Engineer: What is the target?

Analyst: The sulfur carrier subunit of molybdopterin synthase from Flavobacteriaceae, or possibly one domain of it.

Engineer: Our binder is a nanobody, and both chains are numbered sequentially. The target reads: MKCNLLLFGIAAEIVGTNELTIDIVKDSNVLGLKKILIDTYVGFKNVDQFAIAVNESYASDETVIEKNDIIAIIPPVSGG

The starting design reads: EVQLVESGGGLVQAGGSLRLSCAASGSLSSIFVMGWYRQAPGKQRVVVASIFRTGSAWYSNSVKGRFTISRDNAKNTVYLQMNSLKPEDTAVYYCWLGDSRTNEYWGQGTQVTVSS

Where is the site?

Analyst: It spans nonpolar target strand residues, including Leu6, Phe8, Ala72 and Ile74, the area around Asn18 and Glu19, and the loop stretches Glu56 to Tyr58 and Pro75 to Ser78. All structures and outcomes here are computed predictions, not assay measurements.

Engineer: In CDR3, Ser100 grazes target Leu6 and Glu19, while Thr102 contacts Leu6, Leu7 and Phe8 and hydrogen-bonds to Asn18. Would p.Ser100Thr + p.Thr102Arg be a step backward?

Analyst: Yes, predicted binding worsens. Thr100 makes no lasting contact. Arg102 forms a salt bridge with target Glu19 but gives up Leu7, Phe8 and the Asn18 bond, possibly a poor trade.

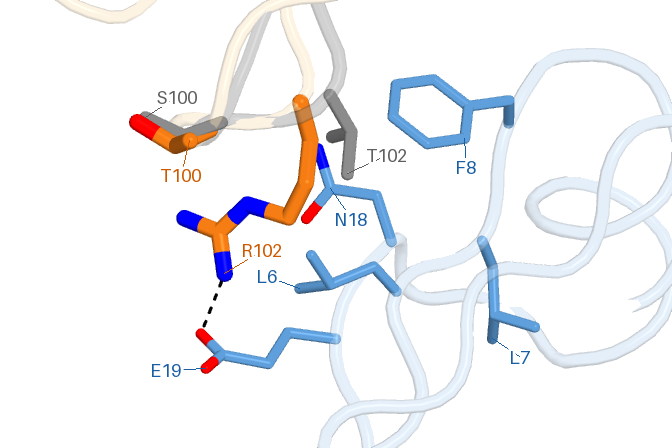
The p.Ser100Thr + p.Thr102Arg site near target Leu6, Phe8, Asn18 and Glu19, with old side chains gray, new ones orange and target residues blue. Each close-up shows one of several predicted models, with close polar atoms joined by dashes; only those that persist from model to model count as bonds in the text.

Engineer: CDR2's Trp58 rests against target Ala51 and Tyr58. Say we make p.Trp58Lys: gain, loss or no real change?

Analyst: A predicted gain, making this the baseline. Lysine keeps both contacts, so its hydrocarbon stem may suffice, though the contacts don't explain the improvement.

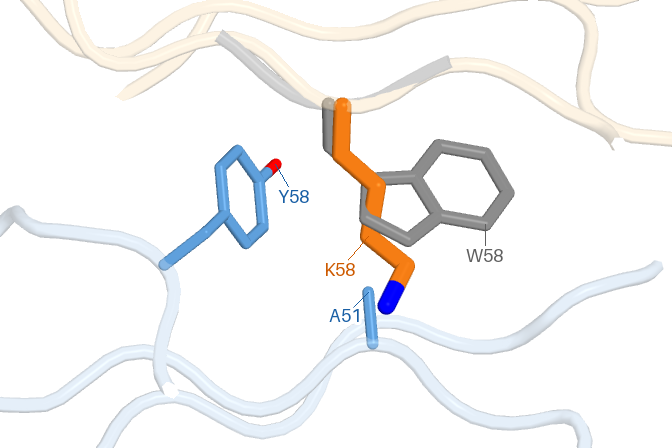
Replacement p.Trp58Lys with target Ala51 and Tyr58.

Engineer: CDR2's Ser56 touches target Ser57 and hydrogen-bonds to the Tyr58 backbone. Does p.Ser56Leu make a weaker or stronger partner?

Analyst: Far weaker, the prediction suggests, and no reliable bound arrangement emerges. Leucine's side chain cannot hydrogen-bond and may be too bulky here.

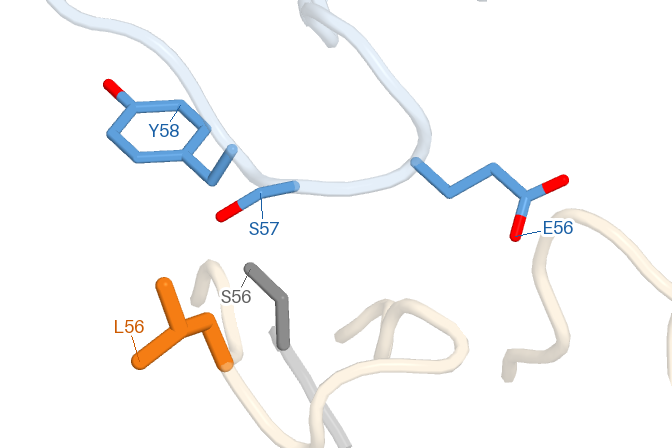
Replacement p.Ser56Leu with target Glu56, Ser57 and Tyr58.

Engineer: CDR2's Arg53 forms a salt bridge with target Glu56, and Thr102 meets Leu6, Phe8 and Asn18. Is p.Arg53Asn + p.Thr102Asn stronger or weaker than the baseline?

Analyst: Weaker, as modelled. The bridge goes, and Asn102 loses Phe8 despite hydrogen bonds to Asn18 and the Leu7 backbone. Binder Phe32 also sheds contacts. Either replacement could be responsible.

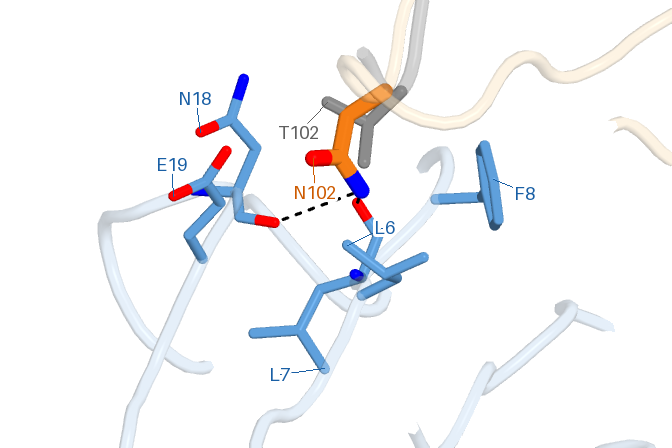
Replacement p.Thr102Asn with target Leu6, Leu7, Phe8 and Asn18.

Engineer: CDR1's Phe32 lies against target Leu6, Phe8, Glu56 and Ala72. Would p.Phe32Asn set us back?

Analyst: No, predicted binding stands still, so the baseline stays. Asn32 has no stable contact, while binder Ile31 reaches target Glu56. The ring seems dispensable.

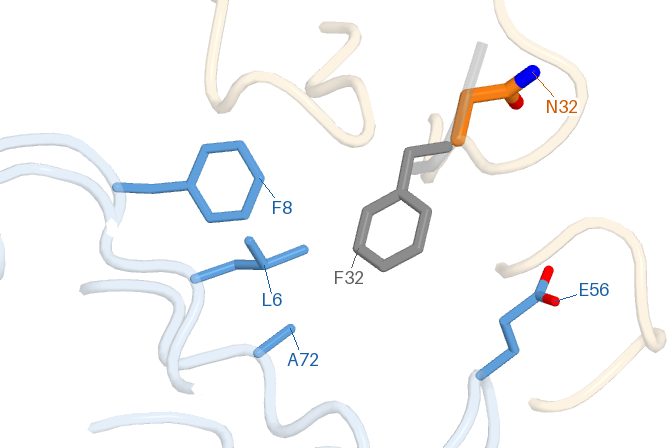
Replacement p.Phe32Asn with target Leu6, Phe8, Glu56 and Ala72.

Engineer: Phe32 still has those contacts, and CDR2's Phe52 covers target Ala53, Glu56, Tyr58, Ala72 and Ile74. Gain, loss or no change with p.Phe32His + p.Phe52Trp?

Analyst: A computed gain, and both enter the baseline. His32 makes no consistent contact, and binder Arg53 loses its bridge as Ile31 meets Glu56. Trp52 drops Ile74, keeps the rest and hydrogen-bonds to target Tyr58. Its larger ring may suit the small alanines, but its effect isn't isolated.

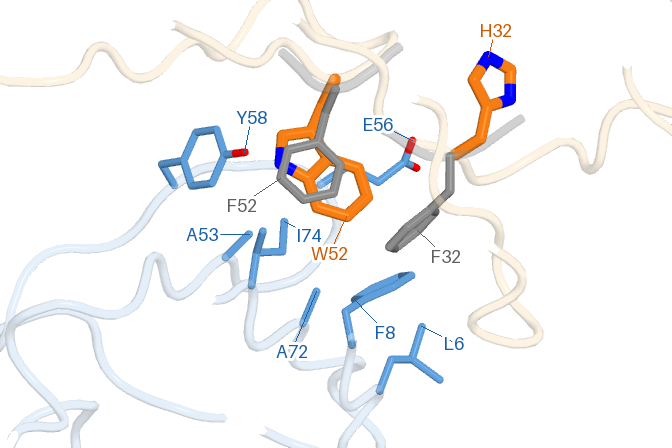
Replacements p.Phe32His + p.Phe52Trp with target Phe8, Ala53, Glu56, Tyr58 and Ala72.

Engineer: CDR2's Ser50 hydrogen-bonds to target Tyr58, and CDR3's Asp99 skims Phe8. Is p.Ser50Ala + p.Asp99Pro a weaker or stronger partner?

Analyst: Much weaker, by prediction. Ala50 lacks the hydroxyl for that bond, and Pro99 still only skims Phe8. The lost bond, a stiffened loop or both could be the cause.

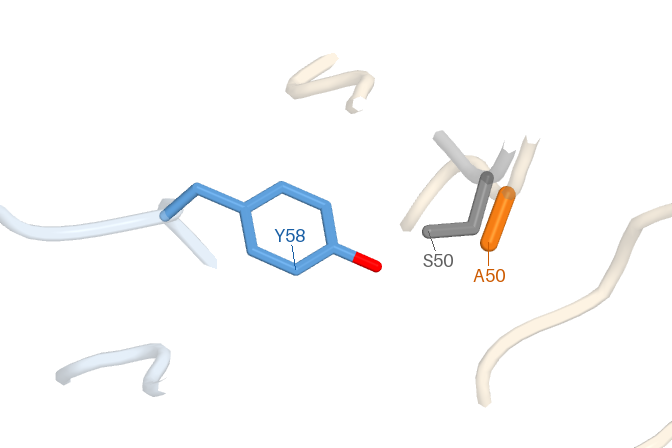
Replacement p.Ser50Ala with target Tyr58.

Engineer: Arg53 now hardly reaches target Glu56. Is p.Arg53Asn alone stronger or weaker than the baseline?

Analyst: Weaker in the model. Asn53 is equally marginal, so contacts don't account for it. Arginine's positive charge may attract Glu56 from a distance.

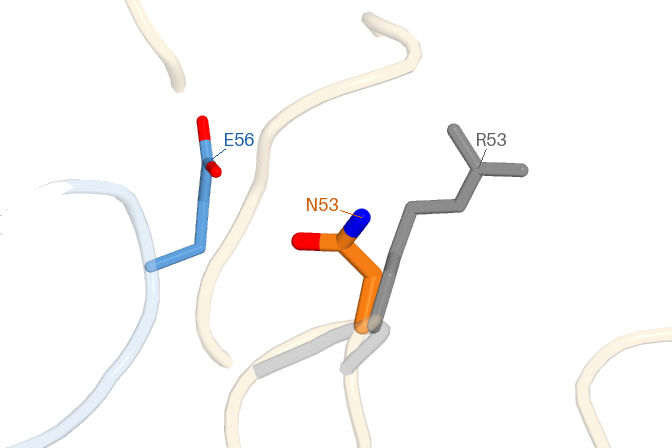
Replacement p.Arg53Asn with target Glu56.

Engineer: Thr102 touches target Leu6 and Phe8 and hydrogen-bonds to Asn18. Would p.Thr102Ala be a step backward?

Analyst: No, a predicted step forward, and the new baseline. Alanine contacts all three without the hydrogen bond, and binder Arg101 now reaches target Glu19. A smaller side chain may let the loop settle better.

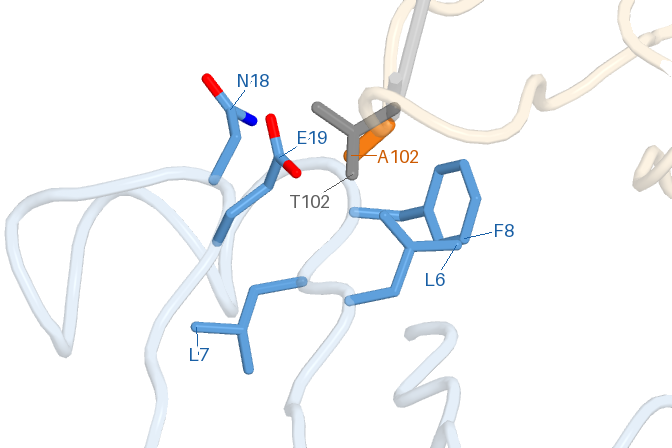
Replacement p.Thr102Ala with target Leu6, Phe8, Asn18 and Glu19.

Engineer: Trp52 covers target Ala53, Glu56, Tyr58 and Ala72, while CDR3's Arg101 forms a salt bridge with Glu19. Say we make p.Trp52Phe + p.Arg101Asp: gain, loss or neither?

Analyst: A large predicted loss. Phe52 misses Ala72, and Asp101 puts negative charge beside Glu19. Repulsion and reduced packing may both contribute.

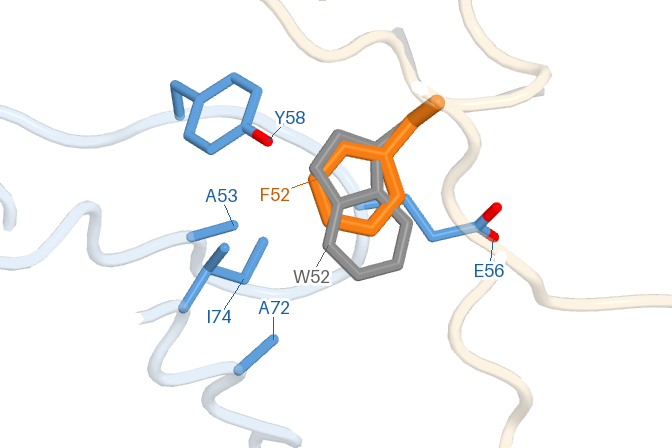
Replacement p.Trp52Phe with target Ala53, Glu56, Tyr58 and Ala72.

Engineer: Ala102 sits against target Leu6, Phe8 and Asn18. Does p.Ala102Ile give a weaker or stronger partner?

Analyst: Far weaker, it appears from the model. Isoleucine keeps those contacts and adds Glu19, but binder Arg101 loses its bridge there. The bulk probably displaces that neighbor.

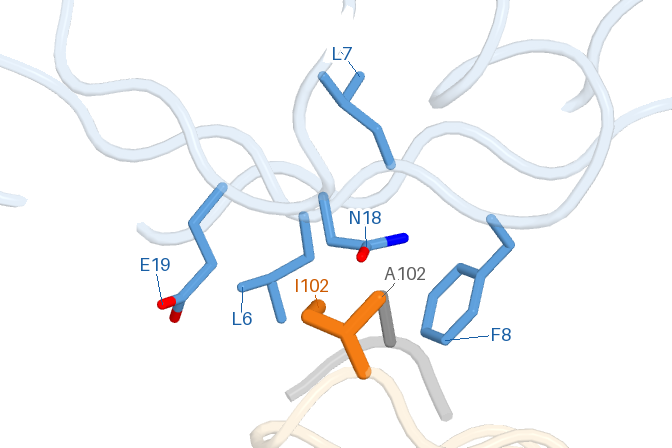
Replacement p.Ala102Ile with target Leu6, Phe8, Asn18 and Glu19.

Engineer: CDR3's Gly98 just brushes target Phe8. Is p.Gly98Pro stronger or weaker than the baseline?

Analyst: Computed to be much weaker. Proline presses on Phe8, but binder Trp96 loses that ring and Arg101 loses its packing against Glu19. A rigid backbone likely distorts the loop.

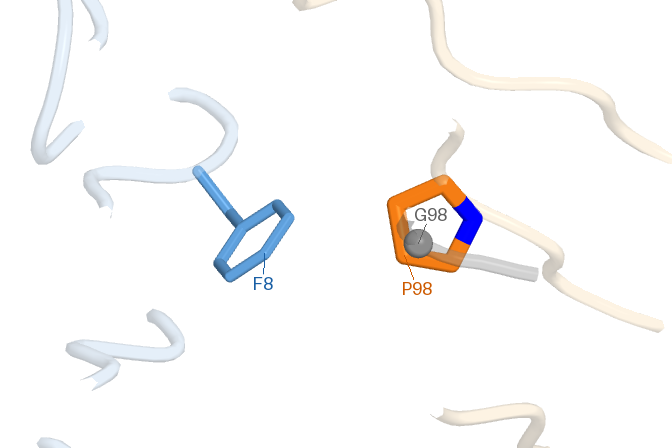
Replacement p.Gly98Pro with target Phe8.

Engineer: CDR3's Glu104 hydrogen-bonds to the backbone of target Gly9. Would p.Glu104Gln be a setback?

Analyst: No, more like standing still in predicted binding, and we keep glutamate. Glutamine exchanges that bond for contact with Phe8, perhaps an even trade.

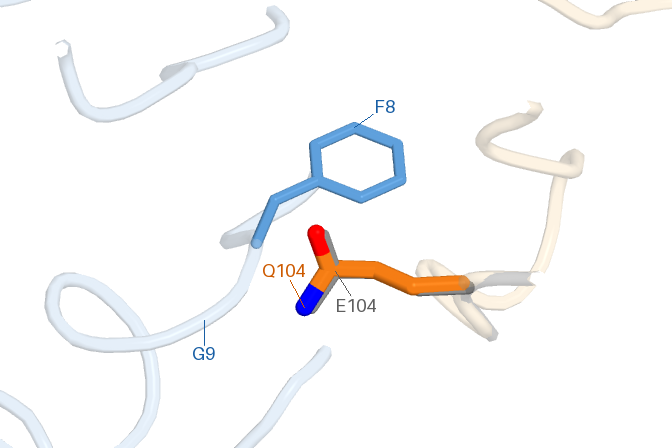
Replacement p.Glu104Gln with target Phe8 and Gly9.

Engineer: CDR2's Thr54 touches target Glu56 and hydrogen-bonds to its backbone. Gain, loss or no change with p.Thr54His?

Analyst: No real change is predicted, so threonine stays. Histidine scarcely meets Glu56, suggesting that bond contributes little.

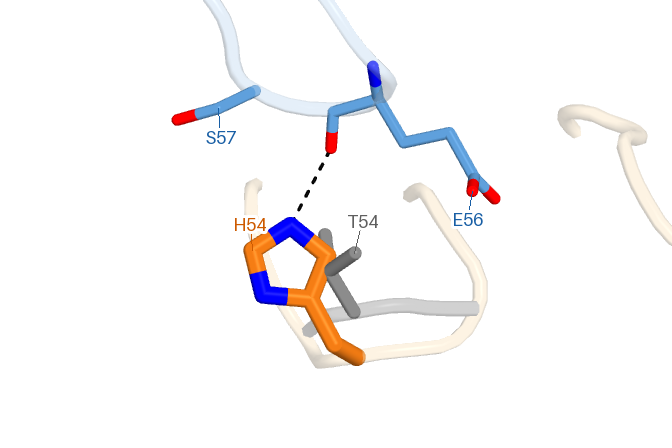
Replacement p.Thr54His with target Glu56 and Ser57.

Engineer: Trp52 still spans target Ala53, Glu56, Tyr58 and Ala72, and Arg101 pairs with Glu19. Is p.Trp52Leu + p.Arg101Asp a weaker or stronger partner?

Analyst: Far weaker, as predicted by the model. Leu52 trades Ala72 for target Ser57, and Asp101 again faces a like charge. Both candidates carrying Asp101 also remove the tryptophan, so the causes remain entangled.

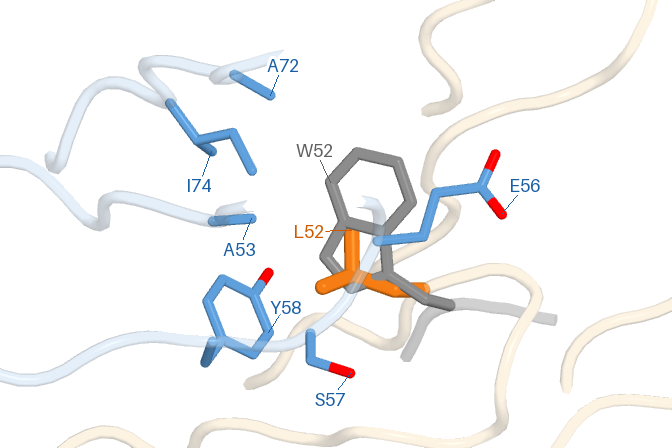
Replacement p.Trp52Leu with target Ala53, Glu56, Ser57, Tyr58 and Ala72.

Engineer: Asp99 only grazes target Leu6 and Phe8. Is p.Asp99Tyr stronger or weaker than the baseline?

Analyst: Weaker, computationally. Tyrosine merely brushes Phe8, and binder Ala102 shifts from target Leu6 to Leu7. Aspartate may help shape the loop, though contacts alone don't settle it.

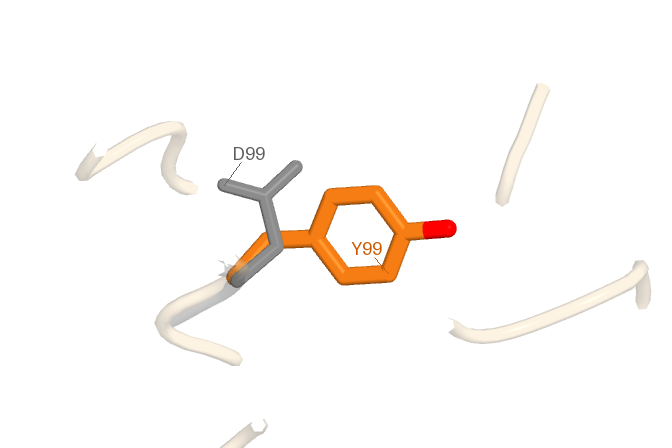
Replacement p.Asp99Tyr, with no target residue close enough to draw.

Engineer: CDR3's Asn103 has slight contact with target Phe8. Would p.Asn103Glu be a step backward?

Analyst: No, predicted binding is about level, and the baseline holds. Glutamate stays peripheral, which may explain the tolerance, although binder Ala102 picks up Leu7 and a hydrogen bond to Asn18 through its own backbone.

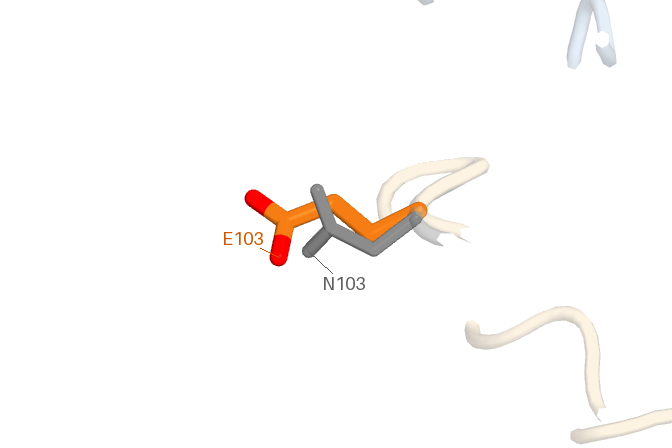
Replacement p.Asn103Glu, with no target residue near enough to show.

Engineer: CDR1's Ile31 leans on target Glu56, while Ser56 touches Ser57 and hydrogen-bonds to the Tyr58 backbone. Say we make p.Ile31Asp + p.Ser56Asn: gain, loss or neither?

Analyst: A predicted loss. Asn56 preserves serine's contacts, while Asp31 brings negative charge against Glu56. Repulsion is plausible, though asparagine's size could also matter.

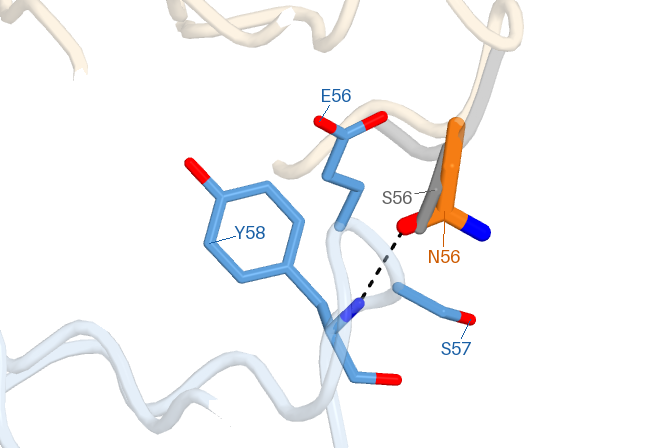
Replacement p.Ser56Asn with target Glu56, Ser57 and Tyr58.

Engineer: Which design comes out best?

Analyst: The one carrying p.Phe32His + p.Phe52Trp + p.Trp58Lys + p.Thr102Ala. Its predicted binding is far better than the starting design's, with a confidently modelled interface. It reads: EVQLVESGGGLVQAGGSLRLSCAASGSLSSIHVMGWYRQAPGKQRVVVASIWRTGSAKYSNSVKGRFTISRDNAKNTVYLQMNSLKPEDTAVYYCWLGDSRANEYWGQGTQVTVSS

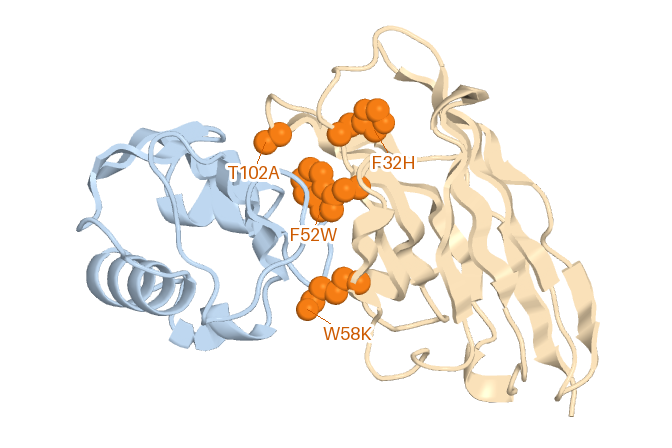
The whole final complex, target pale blue and binder pale orange, with side chains that differ from the start as orange spheres.

Engineer: What does this target want from a binder?

Analyst: In CDR2, the predictions favor a large aromatic at 52 over target Ala53, Tyr58 and Ala72, small polar residues at 50 and 56 bonding to target Tyr58, arginine at 53 and lysine at 58. In CDR3 they favor Gly98, Asp99, a small side chain at 102 against target Leu6 and Phe8, and Arg101 facing Glu19. The support for binder positions 50, 52 and 101 comes only from paired replacements.

Binder Trp96 covers target Phe8 and Ile74, and framework residues Tyr37, Gln44 to Val47 and Trp106 hold target Pro75 to Ser78, though none of these is varied. Binder positions 32, 54, 103 and 104 look tolerant. The predictions disfavor bulky nonpolar side chains at 56 and 102, proline at 98 and, less certainly, acidic residues facing target Glu19 or Glu56.